Engineer: The target is a predicted DNA-binding protein of the MmcQ/YjbR family from Nocardiopsis flavescens.

Target sequence: MKPTRFIDAALWFPEAVETEPFGPGTLVYKVCDRMFALLWAGDDPAANLKCDPLHALELRDRFTGVTPGYHMNKDHWNTVALDGTVPGDEVLEMLRDSYVLVARGLRRADRERVLAVLGDDLPESG

Starting antibody Fv, numbered sequentially along each chain: VH: QVQLQHSGGGLEQPGGSLRISCAASGFSIDNAIMSWVRQAPGKGLQWVSTIDGILDETHYADSVRGRFTVSRDTSKNMVYLQMNSLRVEDTALYYCVKESPFNSFWGQGTLVTVSS VL: DIQMTQSPATLSVSPGETVTLSCRASQSVSNALAWYRHKAGQAPMILVSGGSKLASGAPARFSGSGYGTEFTLTITSLQSEDFAVYYCLQFLEVPYTFGQGTKVEVK

Computed backbone of the complex, before any changes:
């Protein structure tokens, strides 16, 4: 998946906000001030995505482009290469799962609002 | 292109202090993860320290904790390793390393010699 | 701390051969394992990250495999620049630890 498609997909989620807290080339995606994705958009692009611990281990075993979260809690975060070694549909599913996991940790009113808007939808693949 | 330029190596006595430096170009250290790795004469590679620009955290090998301090100056795009209470076993070629999720970029190294 | 053990310590081979190097972790590192080539007089070069992902700029003759505690690096059709010391590194948790190295030398 190209970084531009990842950016579009991340911003598709309800109330998603993009920030650059670390300067150019590192993008952070938040919902209600909680990070659900981090993107390195430069050379060798990659993203950090939140994941259920057992599913994270499964994804690392299945995909060479999925490793423990780079400088994140490695039990709950994966780093995903955006170089085509992980199929685009798998990246979109991981991104949705990350958003849902983060949204489940929100205050009840915010959680119910954003998850009701999301439903079962996925970001459009390019 | 990533470039890492070392400076500040040399000879010190046990118990002395030395600061080694790494000048980065081709990227900003603001959002970089930078490491120091050393190799003592006739030995293998040993991780020494990491400064994480994303989480604003530092980490140290047990053998240097409390004696070495890794720091950065983002306005100069520099990483430093302050080495205090030096020991003979700190004698090594010290590498500055830029870490990325699936790659790493290494400087040429600078030699630190600790002897009486 | 996670101990990384490499085998063999030294390997004597001829150019053009295919070789396999081994790295064992004292506990699971999942796929948080990298391989480095260190030629005398040069900085170390990353070859493989994530256990099996070829690093950008690394020659295609290198391949990694493994998960958990057991990892291998395979070099097909060994070139003159491949006579060097090879290290594995676990980067799952601090302290990050290298193996002791495998020296690949000309027979």
């Amino acid at each position: 998946m190209k970084p531009t498609r990842f950016i579009d997909a991340a911003l598709w989620f309800p109330e998603a906000v993009e920030t650059e807290p670390f300067g150019p080339g590192t993008l952070v995606y938040k919902v209600c001030d909680r990070m659900f994705a981090l993107l390195w958009a430069g050379d060798d692009p990659a993203a950090n995505l939140k994941c259920d611990p057992l599913h994270a281990l499964e994804l690392r075993d299945r995909f060479t482009g999925v490793t423990p979260g780079y400088h994140m809690n490695k039990d709950h975060w994966n780093t995903v290469a955006l170089d085509g070694t992980v199929p685009g549909d798998e990246v979109l599913e991981m991104l949705r799962d990350s958003y849902v996991l983060v949204a489940r940790g929100l205050r009840r009113a915010d959680r119910e609002r954003v998850l009701a808007v999301l439903g079962d939808d996925l970001p459009e693949s390019g | 292109q990533v470039q890492l330029q070392h400076s500040g190596g040399g000879l010190e006595q046990p118990g002395g202090s030395l600061r080694i430096s790494c000048a980065a170009s081709g990227f900003s250290i603001d959002n970089a993860i930078m490491s120091w790795v050393r190799q003592a004469p006739g030995k293998g590679l040993q991780w020494v320290s990491t400064i994480d620009g994303i989480l604003d955290e530092t980490h140290y090998a047990d053998s240097v904790r409390g004696r070495f301090t890794v720091s950065r100056d983002t306005s100069k795009n520099m990483v430093y390793l302050q080495m205090n209470s030096l020991r003979v076993e700190d004698t090594a070629l010290y590498y500055c390393v830029k870490e990325s999720p699936f790659n790493s970029f290494w400087g040429q190294g600078t030699l630190v010699t600790v002897s009486s | 701390d996670i101990q990384m053990t490499q085998s063999p310590a030294t390997l004597s081979v001829s150019p053009g051969e295919t070789v396999t190097l081994s790295c064992r972790a004292s506990q699971s590192v999942s796929n948080a394992l990298a391989w480095y080539r260190h030629k005398a007089g040069q900085a170390p070069m990353i070859l493989v990250s994530g256990g099996s992902k070829l690093a950008s700029g690394a020659p295609a003759r290198f391949s990694g495999s493994g998960y958990g505690t057991e990892f291998t690096l395979t070099i097909t059709s060994l070139q003159s620049e491949d006579f060097a010391v090879y290290y594995c590194l676990q980067f799952l948790e601090v302290p990050y630890t290298f193996g002791q190295g495998t020296k690949v030398e000309v027979k």

Analyst: Every structure and effect here is predicted, and none is measured.

Engineer: Is heavy-chain F102->I / light-chain N31->D likely to strengthen binding?

Analyst: No, it probably weakens it greatly. F102, in CDR-H3, lies against target A46, G65, T67, T79, V80 and A81. N31, in CDR-L1, hydrogen-bonds to the backbone of target R60 and V66. The variant has no reliable pose. Isoleucine may cover less surface, and aspartate cannot donate hydrogen bonds, so either could be responsible.

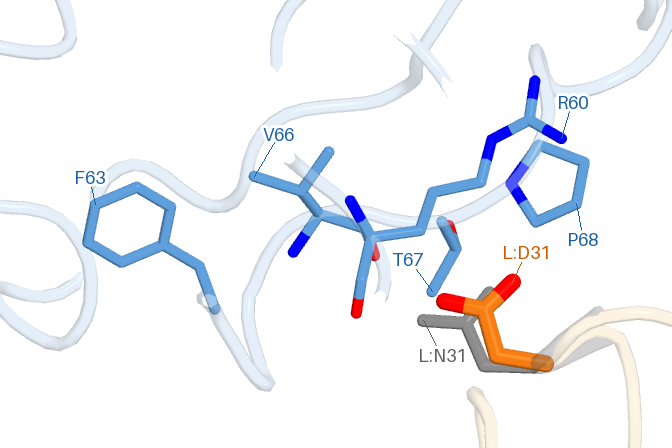
Light-chain N31->D overlaid on the parent's pose near target R60, V66 and T67, with the old side chain gray, the new orange and target residues blue. The close-ups each come from a single predicted structure, whose polar contacts are dashed; the text counts only contacts that most of the models share.

Engineer: After heavy-chain D30->N / D52->T, does binding go down?

Analyst: No, predicted binding stays level. Position 30, in CDR-H1, only grazes target F22 either way. In CDR-H2, T52 still touches target H71 but lacks the aspartate's hydrogen bond, which therefore seems dispensable. The parent stays.

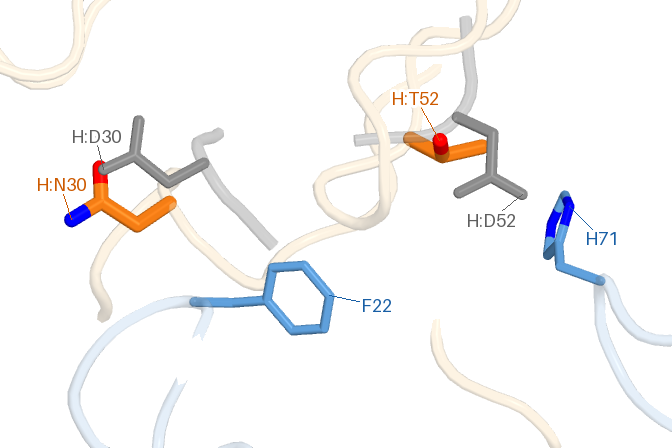
Heavy-chain D30->N / D52->T with target F22 and H71.

Engineer: Imagine the parent with heavy-chain I33->M / F102->T. How would affinity compare?

Analyst: Predicted affinity is lower. I33, in CDR-H1, rests against target Y70 and H71. Methionine is more flexible, and threonine is much smaller than F102's ring, but without a dependable pose the cause is unclear.

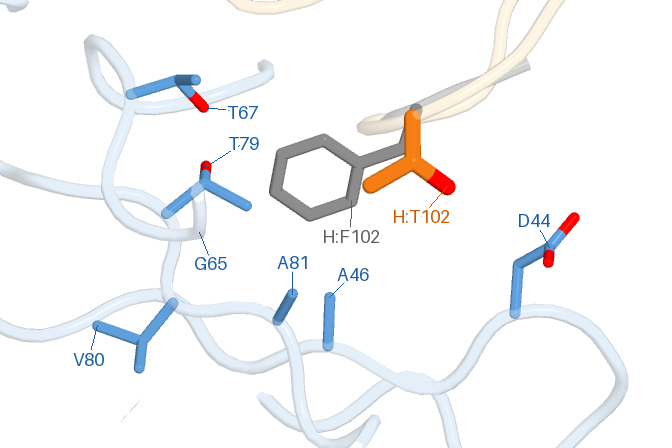
Heavy-chain F102->T with target A46, T67, T79 and A81.

Engineer: Is heavy-chain I54->L / light-chain K53->H likely to improve binding?

Analyst: No, it is probably neutral. In CDR-H2, leucine meets target F22 and W40 just as isoleucine does. In CDR-L2, K53's salt bridge to target D83 gives way to a histidine hydrogen bond, plus contact with target T64 and T85. The exchange may roughly balance, and neither change is kept.

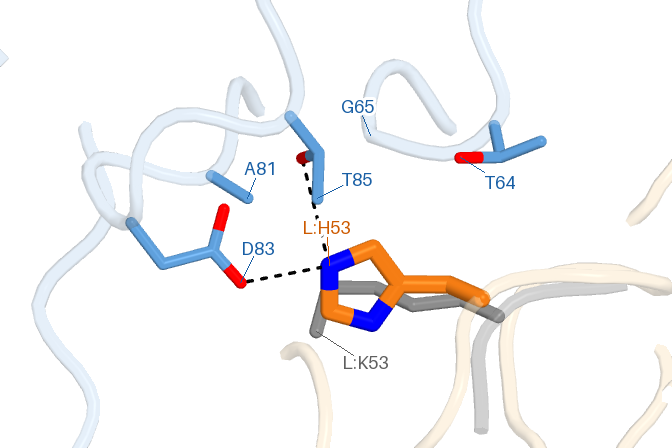
Light-chain K53->H with target T64, D83 and T85.

Engineer: Does binding drop with heavy-chain E99->V / F102->N?

Analyst: Yes, the predicted drop is large. E99, in CDR-H3, touches target Y70 and hydrogen-bonds to it through its own backbone. No trustworthy pose emerges. Valine could reshape the loop, and polar asparagine may poorly replace F102's broad nonpolar face.

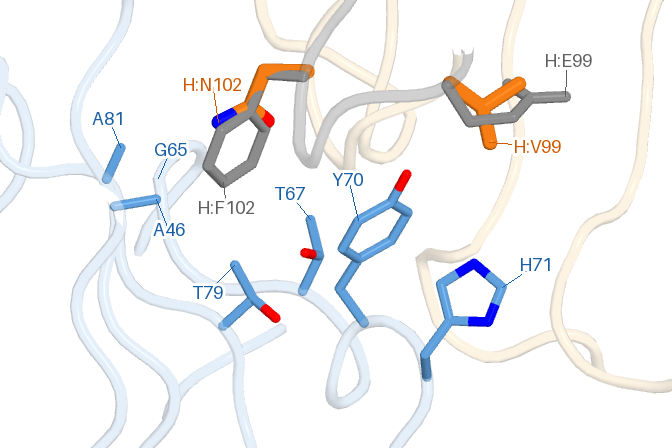
Heavy-chain E99->V / F102->N overlaid on the parent's pose near target A46, Y70 and T79.

Engineer: How would a version with heavy-chain D52->L / P101->D compare?

Analyst: Its expected affinity is far lower. D52 bonds to target H71, while P101, in CDR-H3, nestles among target W40, A46, Y70 and T79. The variant's pose is uncertain. Charge in that largely nonpolar site is a plausible cost, though leucine at 52 may contribute.

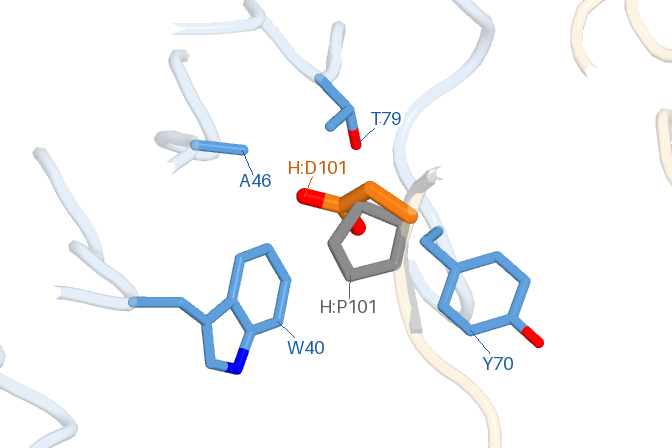
Heavy-chain P101->D with target W40, A46, Y70 and T79.

Engineer: Is heavy-chain I33->N / F102->V likely to tighten binding?

Analyst: No, it probably weakens it. N33 keeps the contacts with target Y70 and H71 and adds hydrogen bonds to both. V102, however, touches only target D44, leaving the ring's whole patch. That lost packing may outweigh the new bonds.

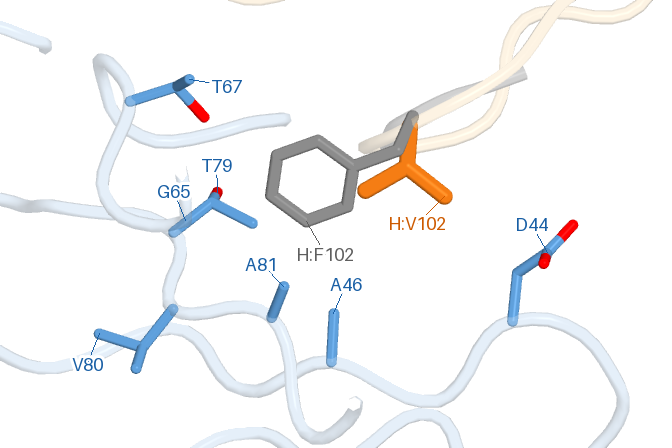
Heavy-chain F102->V with target D44, A46, T79 and A81.

Engineer: With heavy-chain P101->L / light-chain N31->E, does binding fall?

Analyst: Yes, it is predicted to fall, and the pose becomes unreliable. Leucine is nonpolar but lacks the proline ring that constrains the loop beside target W40 and Y70. Glutamate brings negative charge near the target backbone that N31 bonds to. Their effects cannot be separated.

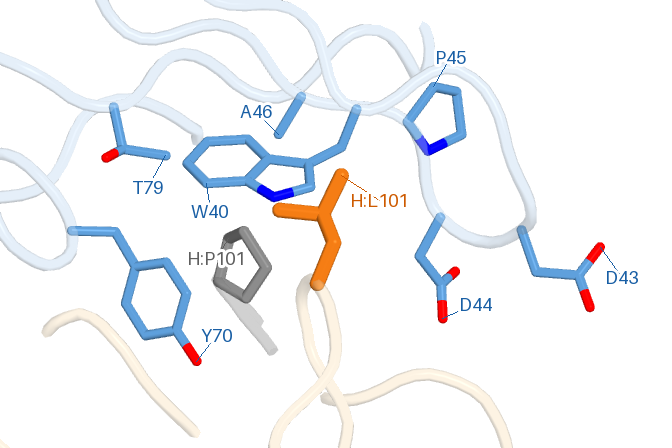
Heavy-chain P101->L overlaid on the parent's pose near target W40, A46, Y70 and T79.

Engineer: Suppose the only differences are heavy-chain N103->K / light-chain G50->L. What happens to affinity?

Analyst: Computed affinity is much lower. N103, in CDR-H3, just brushes target D44, and G50, in CDR-L2, just brushes target T67. Both replacements are bulkier and might crowd the interface, but with no credible pose the contacts cannot explain the loss.

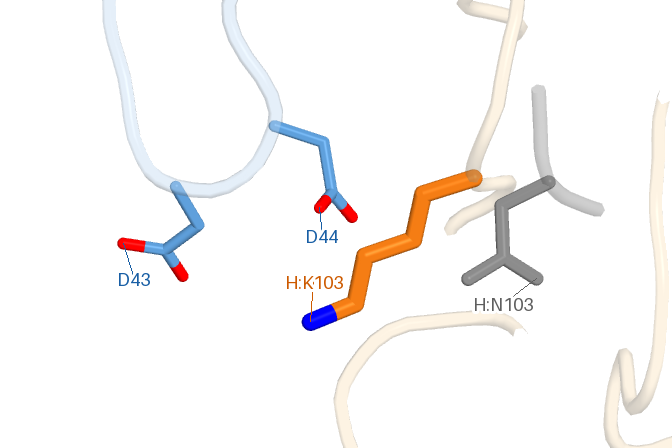
Heavy-chain N103->K with target D43 and D44.

Engineer: Is light-chain N31->R / K53->I likely to strengthen binding?

Analyst: Yes, probably by a large margin, and this becomes the parent. R31 keeps the hydrogen bond to target R60's backbone and the T67 contact, loses the V66 bond, and reaches T64. I53 gives up the salt bridge to target D83 and barely meets the surface. Arginine's reach may help, but this round cannot divide the credit. Heavy-chain contacts also shift, with D30 settling against target F22 and I54 moving to target L38.

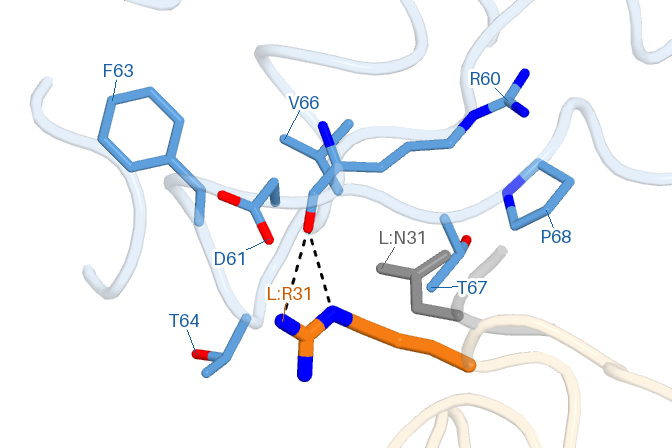
Light-chain N31->R with target R60, T64, V66 and T67.

Engineer: From that parent, does heavy-chain D30->S / light-chain R31->N reduce binding?

Analyst: Yes, sharply, in the prediction. S30 loses target F22. N31 bonds to target V66's backbone and touches T67, but no longer engages R60 or T64. This suggests arginine matters, although the serine clouds the comparison.

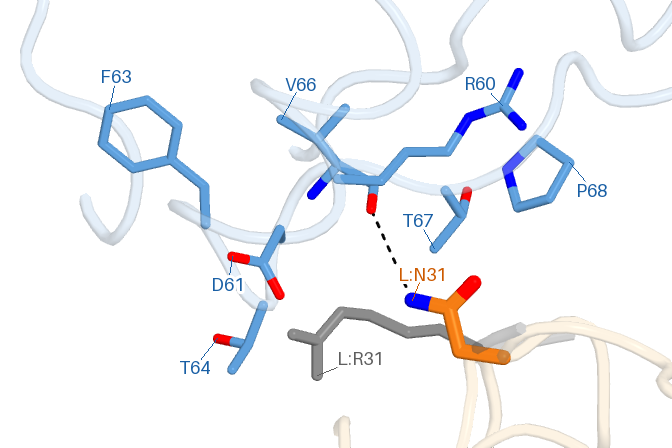
Light-chain R31->N with target R60, T64, V66 and T67.

Engineer: Picture heavy-chain L55->Q / light-chain R31->Y. Where would affinity stand?

Analyst: Far below the parent's, as modelled. In CDR-H2, Q55 rests on target H71, which leucine only skims. Y31 retains target T67 but loses T64 and the R60 backbone bond, and heavy-chain F102 slips off T67. A rigid ring apparently cannot substitute for a long, flexible donor, though glutamine may share the blame.

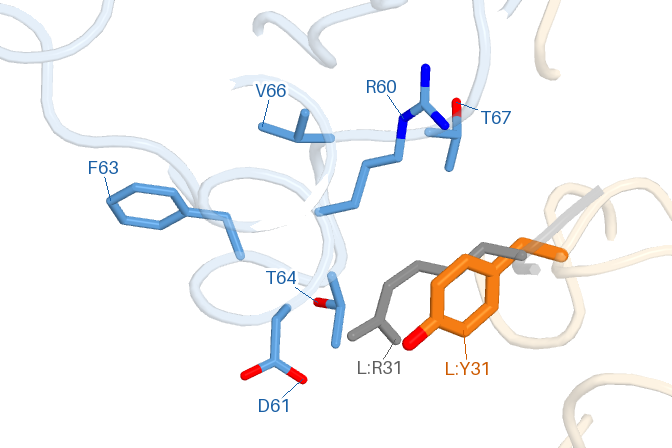
Light-chain R31->Y with target R60, T64 and T67.

Engineer: Is heavy-chain S100->T / light-chain L92->Y likely to improve binding?

Analyst: Yes, it likely does, and both changes enter the parent. In CDR-H3, T100 presses against target W40, which serine hardly reaches. In CDR-L3, Y92 keeps leucine's contacts with target P68 and K74, and its own backbone gains a hydrogen bond to K74. The extra methyl and the larger ring may each improve the fit, even as heavy-chain S28 and D30 leave target F22.

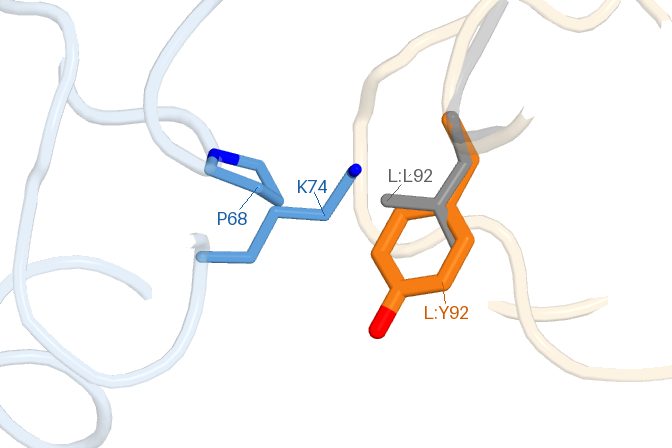
Light-chain L92->Y with target P68 and K74.

Engineer: Does binding go down after heavy-chain F102->T / light-chain S56->G?

Analyst: Yes, it is predicted to go down steeply. T102 bonds to target D44's backbone but abandons A46, T67, T79 and A81, and heavy-chain P101 loses A46 too. In CDR-L2, G56 keeps its backbone bond to target D44 but lacks serine's side-chain bond. Both losses could matter.

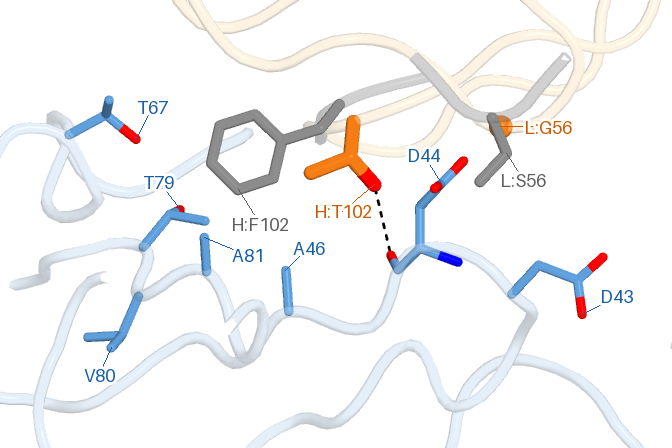
Heavy-chain F102->T / light-chain S56->G with target D44, A46, T67, T79 and A81.

Engineer: Imagine the parent with heavy-chain N103->S / light-chain S30->Q. How would it compare?

Analyst: Predicted affinity is roughly unchanged. S103 touches and hydrogen-bonds to target D44, as N103 does in this parent. In CDR-L1, Q30 meets target P68 just as serine does. The same contacts persist, and the parent stays.

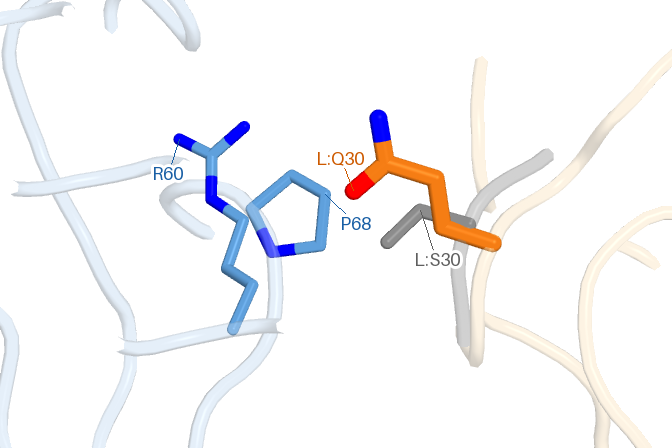
Light-chain S30->Q with target R60 and P68.

Engineer: Which design comes out best overall?

Analyst: The one carrying heavy-chain S100->T and light-chain N31->R / K53->I / L92->Y. It is predicted to bind far better than the start, with moderate confidence in its interface.

Its sequence: VH: QVQLQHSGGGLEQPGGSLRISCAASGFSIDNAIMSWVRQAPGKGLQWVSTIDGILDETHYADSVRGRFTVSRDTSKNMVYLQMNSLRVEDTALYYCVKETPFNSFWGQGTLVTVSS VL: DIQMTQSPATLSVSPGETVTLSCRASQSVSRALAWYRHKAGQAPMILVSGGSILASGAPARFSGSGYGTEFTLTITSLQSEDFAVYYCLQFYEVPYTFGQGTKVEVK

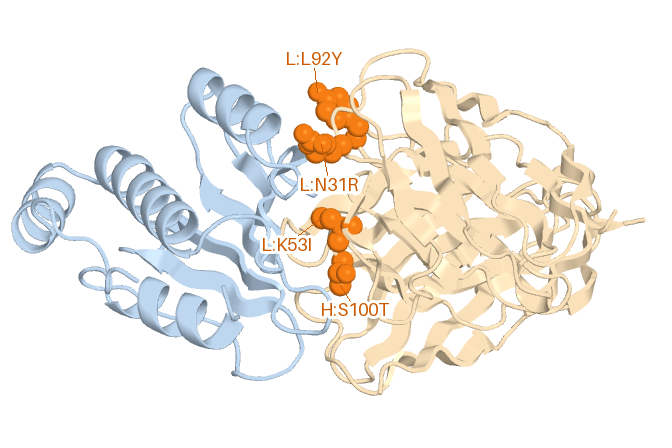
The final complex, with the target pale blue, the binder pale orange and side chains that differ from the start as orange spheres.

Engineer: What does this target want from a binder?

Analyst: The predictions favor a nonpolar CDR-H3 core: heavy-chain P101 among target W40, A46, Y70 and T79, and the ring of heavy-chain F102 across target A46, T67, T79 and A81. At light-chain 31, they favor a long hydrogen-bond donor, arginine, reaching target T64 and R60's backbone.

Around that core, they favor heavy-chain T100 against target W40, light-chain Y92 against target P68 and K74, and small polar side chains at heavy-chain 103 and light-chain 56 beside target D44. The salt bridge to target D83 appears unnecessary.

They argue against replacing heavy-chain P101 or F102, putting acids or tyrosine at light-chain 31, and adding bulk at heavy-chain 103 and light-chain 50 together. Every change comes paired with another, so each single-position preference remains an inference.